The starting design is a 118-residue nanobody that sits against the probable RNA 3'-terminal phosphate cyclase-like protein of Arabidopsis thaliana, using its CDR2 and CDR3 loops.

Target sequence: MVMMKKMKGSQSFRQRLLLSTLSSTPISIDEIRADETIPGLRPHEVNLLRLLEIVTDDAVVDINETGTRLKYKPGTIVGGKNLVHSCSLSRSIGYYLEPLLLLGLFGKKPLSIRLKGITNDPRDASVDTFRSTTLNIIKRFGVPAEDLELKIEARGVAPNGGGEVLLTVPNIKTLSAVHWVEEGMVKKIRGTTFSTRVTSDFEHSMRFAARGIFNNLLPDVHIFQDHRAGAQAGKSPGYGISLAAETTTGCFISADTTVSCERPDETGELDVEKKERSPAEDTGVEVASWLLQEIEKGGVVDSTHQGLLFLLCALSEQDVSKVRVGTLSPYAVETLRNIKEFLGVKFAIKPDPLTGTVILKCTGSGLINLSRKLS

Starting nanobody: EVQLVESGGGLVQPGRSLTLSCAASGFTFSSYAYGWYRQAPGKQRELVAAITGGSTIYADSVKGRFTISRDNAKNSIYLQMNSLRPEDTALYYCARGRKYFVTYMDVWGQGTQVTVSS

Folding the sequences together gives this model.
Amino acid sequence: MVMMKKMKGSQSFRQRLLLSTLSSTPISIDEIRADETIPGLRPHEVNLLRLLEIVTDDAVVDINETGTRLKYKPGTIVGGKNLVHSCSLSRSIGYYLEPLLLLGLFGKKPLSIRLKGITNDPRDASVDTFRSTTLNIIKRFGVPAEDLELKIEARGVAPNGGGEVLLTVPNIKTLSAVHWVEEGMVKKIRGTTFSTRVTSDFEHSMRFAARGIFNNLLPDVHIFQDHRAGAQAGKSPGYGISLAAETTTGCFISADTTVSCERPDETGELDVEKKERSPAEDTGVEVASWLLQEIEKGGVVDSTHQGLLFLLCALSEQDVSKVRVGTLSPYAVETLRNIKEFLGVKFAIKPDPLTGTVILKCTGSGLINLSRKLS
Amino acid sequence: EVQLVESGGGLVQPGRSLTLSCAASGFTFSSYAYGWYRQAPGKQRELVAAITGGSTIYADSVKGRFTISRDNAKNSIYLQMNSLRPEDTALYYCARGRKYFVTYMDVWGQGTQVTVSS
């Protein structure tokens, strides 16, 4: 009989597993969508548990027949080379990258893993955003830059995926606390468009529309095209754009989206012939405008990275971290609750009405990678 | 209607101080970035200092000597210029741009002349 933290519902599933594993806290989750027409865990949630079994030793996963109850005893994080995981197509690779990046830091060995599935989807941060922004946020906490890398080997979109990435994560002893309150000013914007199994003209349209907005704001704007063909184009047609702004103090703010083209003909063929503004042009404008809105909110990260920022602060050494963010997102608030529940870390939150931003402070939990080989 | 009006320029001796002011009107002051730029005769206009959100930026030539600040209640931006040198002689402009951007400012003042004579 192991002391288990008892929980209910489907909320925060990814973070509950992440924090359970990092804190070595067994959990029991009941009533997982128990009242829904289709009860229980979803395919991507089960697939996350299988990924945990690949990157840890001695994890115990017990799921009841309906998937409405999970008992999880976390294993020891091992990492390792030549690992391969096929991600469920019900969510993108990005769903799995977020917890995996943090788990890999605290493994016995460095992690090198190939993830197969959907690289770009609007429900999750894209692999482009992970490469341009997410990895840079993590590096701020003392992670060796050259050992933390994401390579996009093939692109894949819904419904059939066919994408592939190679993730490398160094194992570390501790994360450093940070004092990160200065946003700086935007000095450059970088982006990537992609297209798979559609004309690369969609990339030209997205790029042109986005540059039209940014050309009035700063001179250093560069959006690269990544048209994929053959095996690297995955199994479904689609296109998308990822944008990131870099500031003078080393902040990265990002926005992205993806358009899947699997059913264009039901109404899309008529829309294509209208020619007022193409869907690709609208997509370029939408993401550029979203990026500008995220920049205007202030803070050292965009709203979608607030949760990761707080996890990193809470996992860091027992010293004070202080960070500035814009308006807290619902996911960020949920993250703060989960951090307190699993790590016992409480954030002091102080609004700054003069700037419209919020300052958060905490003393990190002081997580130490005891599994790490010291030789 | 949208205006930036500079004041405080003049003739000063090297080593002395001046404070430039810029009054903003016709828009929501806190929603923008602000900068001081200068242009000496025969030279290109250059950024001196900028302020937005919780951040300031200074040109290397003025670091430690100039301080940009703002007063949201007075819709005003200031440039405190200490230890002035003949090389600081220029027409000084106040400018407004999108929050967190320091290039391609969209509103400019008419400028105030600062002359530092030995």

Numbering runs sequentially along each chain, not by an antibody scheme. CDR2 lies against target G184 and M185. In CDR3, Y100 pairs backbones with target V186, F101 rests among target V186, L217, L292 and I295, and Y104 covers target N215 through P219. All structures and all effects on binding here are computed, not measured. Each variant is built from and compared with the baseline, the best design so far.

## Variant 1: S30N

Binder S30, in CDR1, has no stable target contact. Does S30N improve recognition of the target?

Prediction: No; recognition is essentially unaffected. N30 finds no steady partner either, which may explain the tolerance, though binder K99 loses its hydrogen bond to the target T355 backbone. The baseline stays.

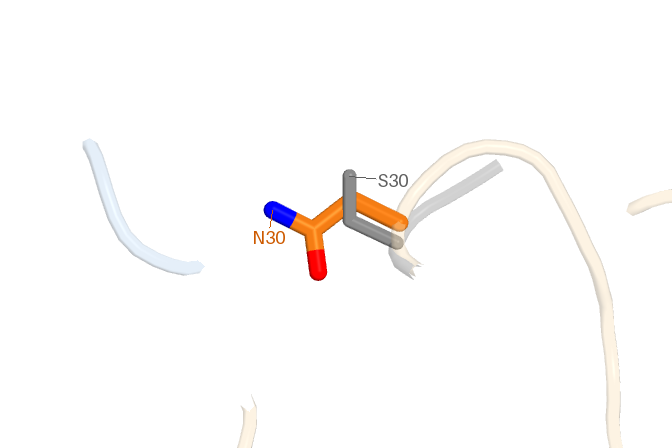
S30N, with the old side chain gray and the new orange; target residues, blue in other close-ups, are too distant to draw. In every panel, a dashed line is a polar contact in that particular model; some don't hold up in repeat predictions, and the text doesn't count them.

## Variant 2: T52S, M105L

Binder T52, in CDR2, rests on target M185, while M105 in CDR3 has no lasting contact. What is the effect of T52S with M105L?

Prediction: Positive. The smaller S52 still meets target M185 and L105 remains unengaged, so the contacts do not explain the gain. Both swaps enter the baseline.

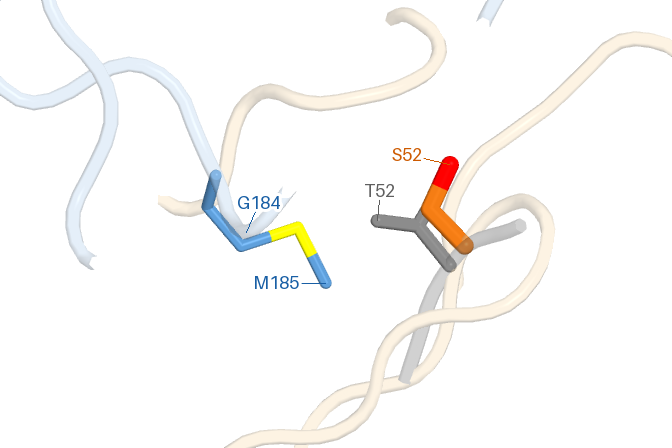
T52S beside target G184 and M185.

## Variant 3: S30N

Binder S30 still lacks a steady partner. Is the S30N variant a stronger binder on this background?

Prediction: No, it binds about as well. N30 again makes no stable contact, and the swap is dropped.

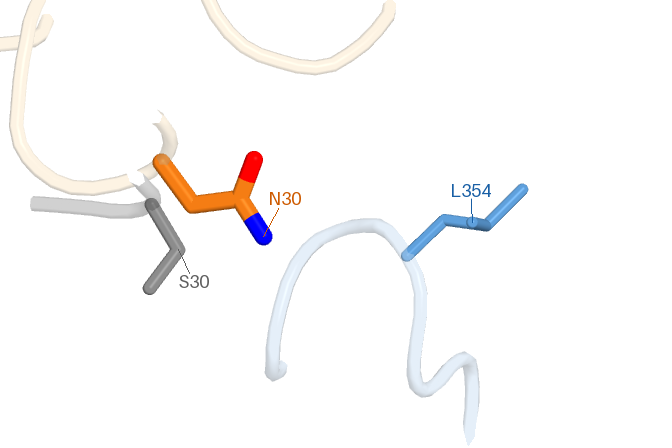
S30N near target L354.

## Variant 4: Y100L, T103S, Y104N

Besides pairing with target V186, binder Y100 hydrogen-bonds to target E183 and touches I295, E296 and G298. Binder T103 bonds to the target L217 backbone and touches P219, while binder Y104 spans target N215 through P219. Is the Y100L, T103S, Y104N variant the better binder?

Prediction: No, far worse. It cannot be placed reliably on the target, so its contacts are unknown. Losing two aromatic rings probably removes much of CDR3's packing surface, but no single swap can be blamed. The baseline stays.

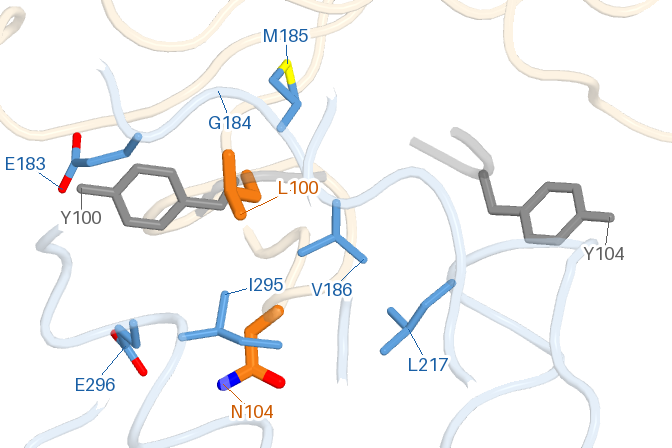
Y100L and Y104N with target E183 through V186, L217, I295 and E296.

## Variant 5: S55N, Y104L

Binder S55, in CDR2, hydrogen-bonds to target E183 and G184, and binder Y104 covers target N215 through P219. Is S55N with Y104L an upgrade or a downgrade?

Prediction: A downgrade. N55 keeps the hydrogen bonds and adds packing, but L104 reaches only target L217, and binder S52, R98 and T103 also lose contacts. Leucine likely cannot cover the stretch that a flat ring does. Neither swap is kept.

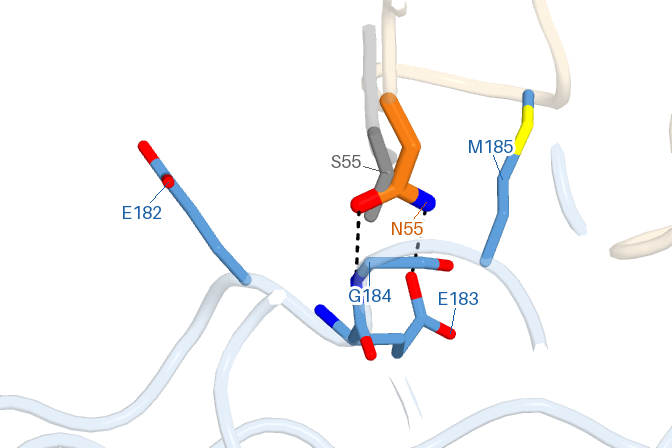
S55N beside target E182 through M185.

## Variant 6: S30N, T103N, L105M

Binder T103 bonds to the target L217 backbone and touches P219; binder S30 and L105 have no steady contacts. Do S30N, T103N and L105M leave affinity unchanged?

Prediction: No, affinity increases slightly. N103 gives up the hydrogen bond but lies against target L218 and P219. Binder N30 grazes target L354, and the restored M105 stays unengaged. The new packing may help, though its effect is not isolated. All three swaps carry forward.

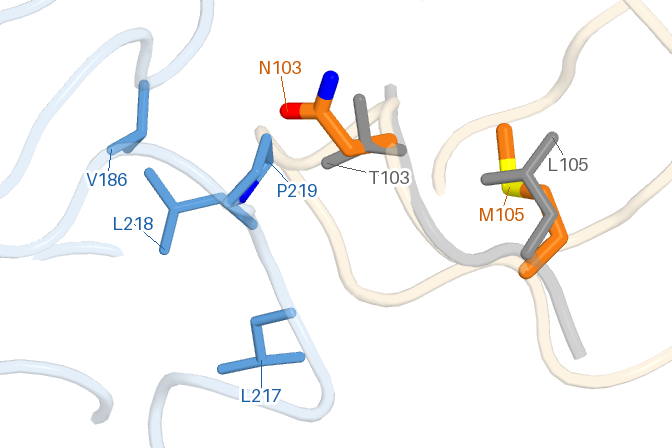
T103N and L105M with target V186 and L217 through P219.

## Variant 7: I57M, R96K

Binder I57, in CDR2, touches target M185, while R96 in CDR3 has no stable contact. Do I57M and R96K improve recognition?

Prediction: No; recognition is about the same. The longer M57 also reaches target T248, and binder N30 bonds to the backbone of target P353 and L354. Binder Y100 loses touch with target E296, perhaps offsetting these gains. The baseline stays.

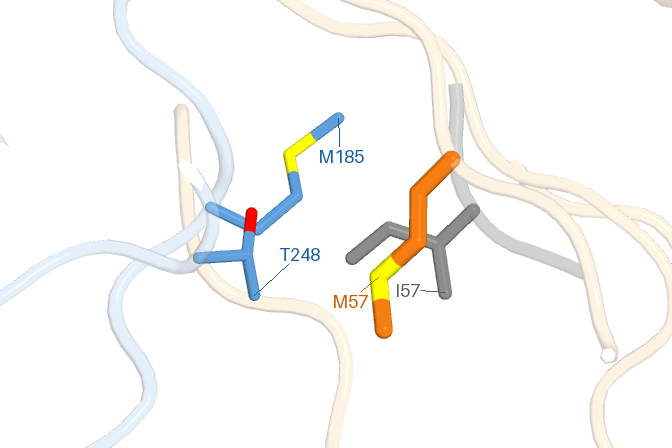
I57M with target M185 and T248.

## Variant 8: R98F

Binder R98, in CDR3, lies against target L217 and L292 and forms a salt bridge with E296. What does R98F do to binding?

Prediction: Neutral. F98 touches all three residues without the salt bridge, suggesting that nonpolar packing can stand in for the charge. R98 is retained.

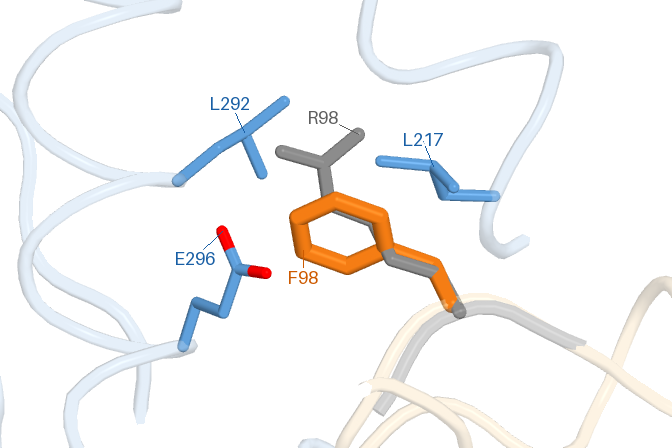
R98F with target L217, L292 and E296.

## Variant 9: N103D, Y104W

Binder N103 meets target L218 and P219, and binder Y104 spans target N215 through P219. Is the N103D, Y104W variant a stronger binder?

Prediction: No, it is weaker. D103 keeps the same neighbors, but W104 touches only target N216 and L217, and binder I57 and R98 lose contacts too. The bulkier ring probably fits this stretch less well. Both swaps are dropped.

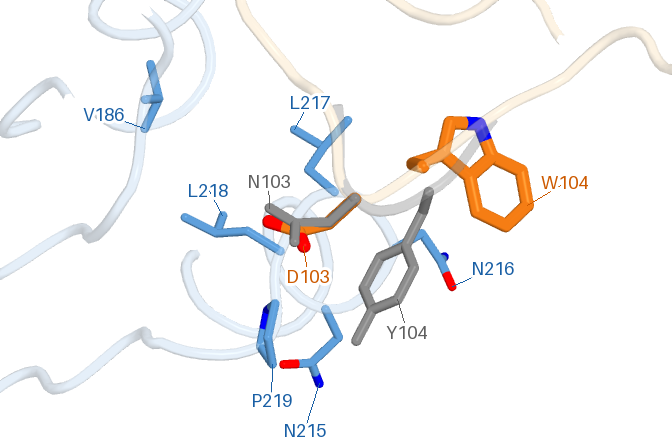
Y104W and N103D with target V186 and N215 through P219.

## Variant 10: N30S, I57M, R96K

Binder N30 brushes target L354, binder I57 rests on target M185, and binder R96 has no steady partner. Is the N30S, I57M, R96K variant the better binder?

Prediction: Yes, slightly better. M57 again adds target T248. Hydrogen bonds appear from binder G54 and S55 to target E183, and from binder N72 to the target L354 backbone. A better-seated CDR2 may contribute, but only position 30 separates this design from variant 7, and S30 also just brushes the target. All three swaps join the baseline.

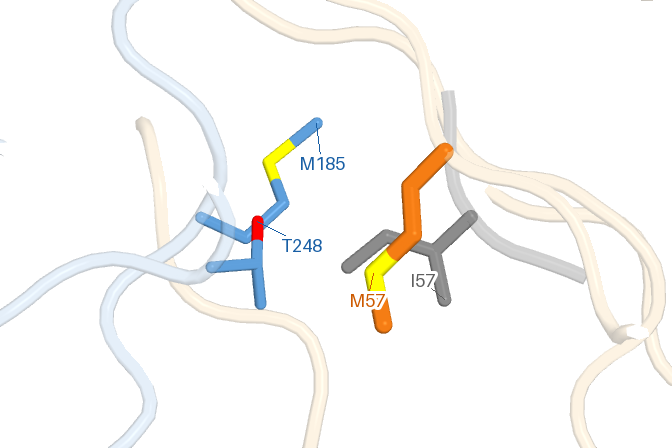
I57M beside target M185 and T248.

## Variant 11: Y34M, K96R, N103D

Binder Y34, in CDR1, and K96 lack stable contacts, while N103 touches target L218 and P219. Is the Y34M, K96R, N103D variant an upgrade or a downgrade?

Prediction: Neither; a sideways move. D103 preserves the packing, though binder G54 loses its bond to target E183. Aspartate seems tolerable here, pointing to Y104W as the likelier cost in variant 9. The baseline stays.

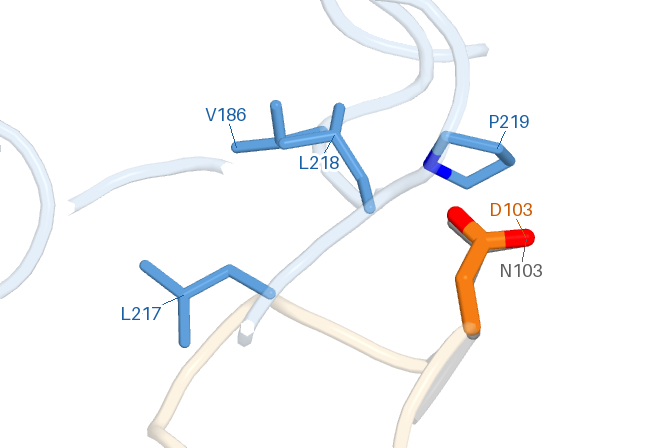
N103D with target V186 and L217 through P219.

## Variant 12: Y34L

Binder Y34 makes no lasting contact with the target. Does Y34L leave affinity where it is?

Prediction: No, affinity rises slightly. L34 has no steady contact either, so any benefit is presumably indirect, perhaps through how the loops are supported. The swap is kept.

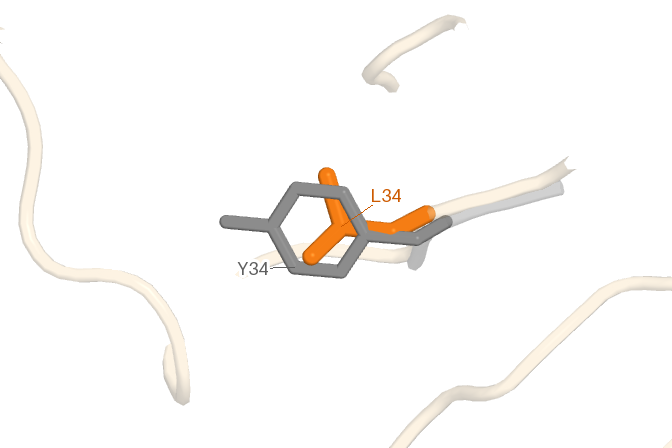
Y34L, with no target residue near enough to draw.

## Variant 13: A50Q, F101Y

Binder A50, in CDR2, grazes target M185, and binder F101 sits among target V186, L217, L292 and I295. Do A50Q and F101Y improve recognition?

Prediction: No, recognition worsens greatly. The nanobody shifts, Q50 has no steady contact, and Y101 loses target L292. Binder S52 leaves target M185, and binder S55 loses its bonds to the target backbone. A hydroxyl may be costly in this nonpolar patch, or the larger glutamine may displace CDR2; the two cannot be separated. Neither swap is kept.

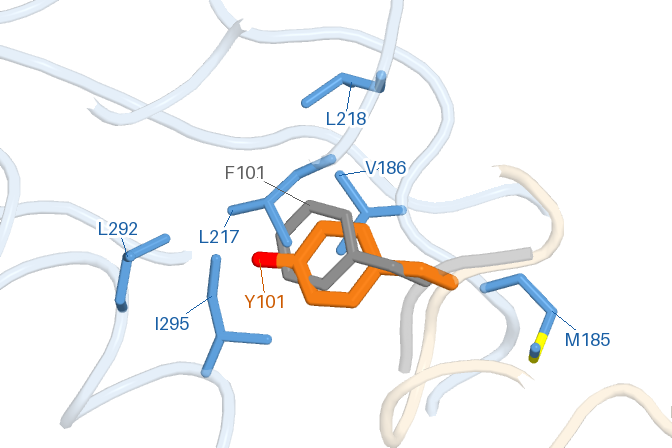
F101Y with target M185, V186, L217, L218, L292 and I295.

## Variant 14: G54Y, M57F

In CDR2, the G54 backbone bonds to target E183, and binder M57 touches target M185 and T248. What is the effect of G54Y with M57F?

Prediction: Negative. Y54 reaches target R324, D352, L354 and T355, hydrogen-bonding to D352, but the bond to E183 is gone. Binder F57 keeps only target T248, while binder S55 and Y104 lose the target E183 backbone and P219, respectively. The new contacts apparently do not repay these losses. The baseline stays.

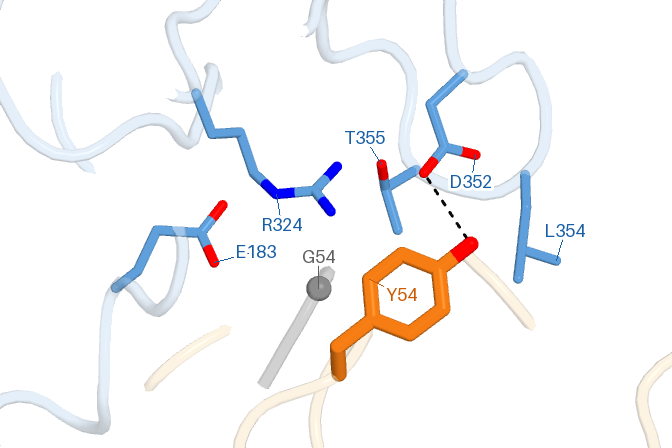
G54Y with target E183, R324, D352, L354 and T355.

## What the target wants

The best design overall is variant 12, predicted to bind far better than the start and modelled with a confident interface. It carries Y34L, T52S, I57M, R96K and T103N.

Final nanobody: EVQLVESGGGLVQPGRSLTLSCAASGFTFSSYALGWYRQAPGKQRELVAAISGGSTMYADSVKGRFTISRDNAKNSIYLQMNSLRPEDTALYYCAKGRKYFVNYMDVWGQGTQVTVSS

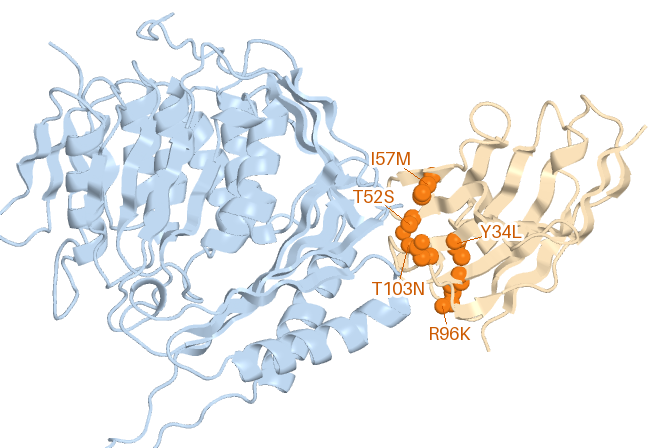
The final complex, with the target pale blue, the binder pale orange and side chains that differ from the start as orange spheres.

The predictions favor an aromatic core in CDR3: Y100 bonding to target E183 and V186, F101 in the nonpolar patch, and Y104 along target N216 through P219. Nearby positions look more forgiving, with arginine or phenylalanine serving at binder 98, and asparagine or probably aspartate at 103.

In CDR2, they favor small residues at 50, 52, 54 and 55, which appear to let the loop lie close against target E183 through M185. Flexible methionine at binder 57 spans target M185 and T248, although isoleucine does comparably. Away from the interface, leucine at binder 34 gives a slight predicted gain.

They disfavor designs that replace the core aromatics or put bulky residues at binder 50, 54 or 57, even when new contacts appear. Those swaps all come in combinations, so each individual warning remains an inference.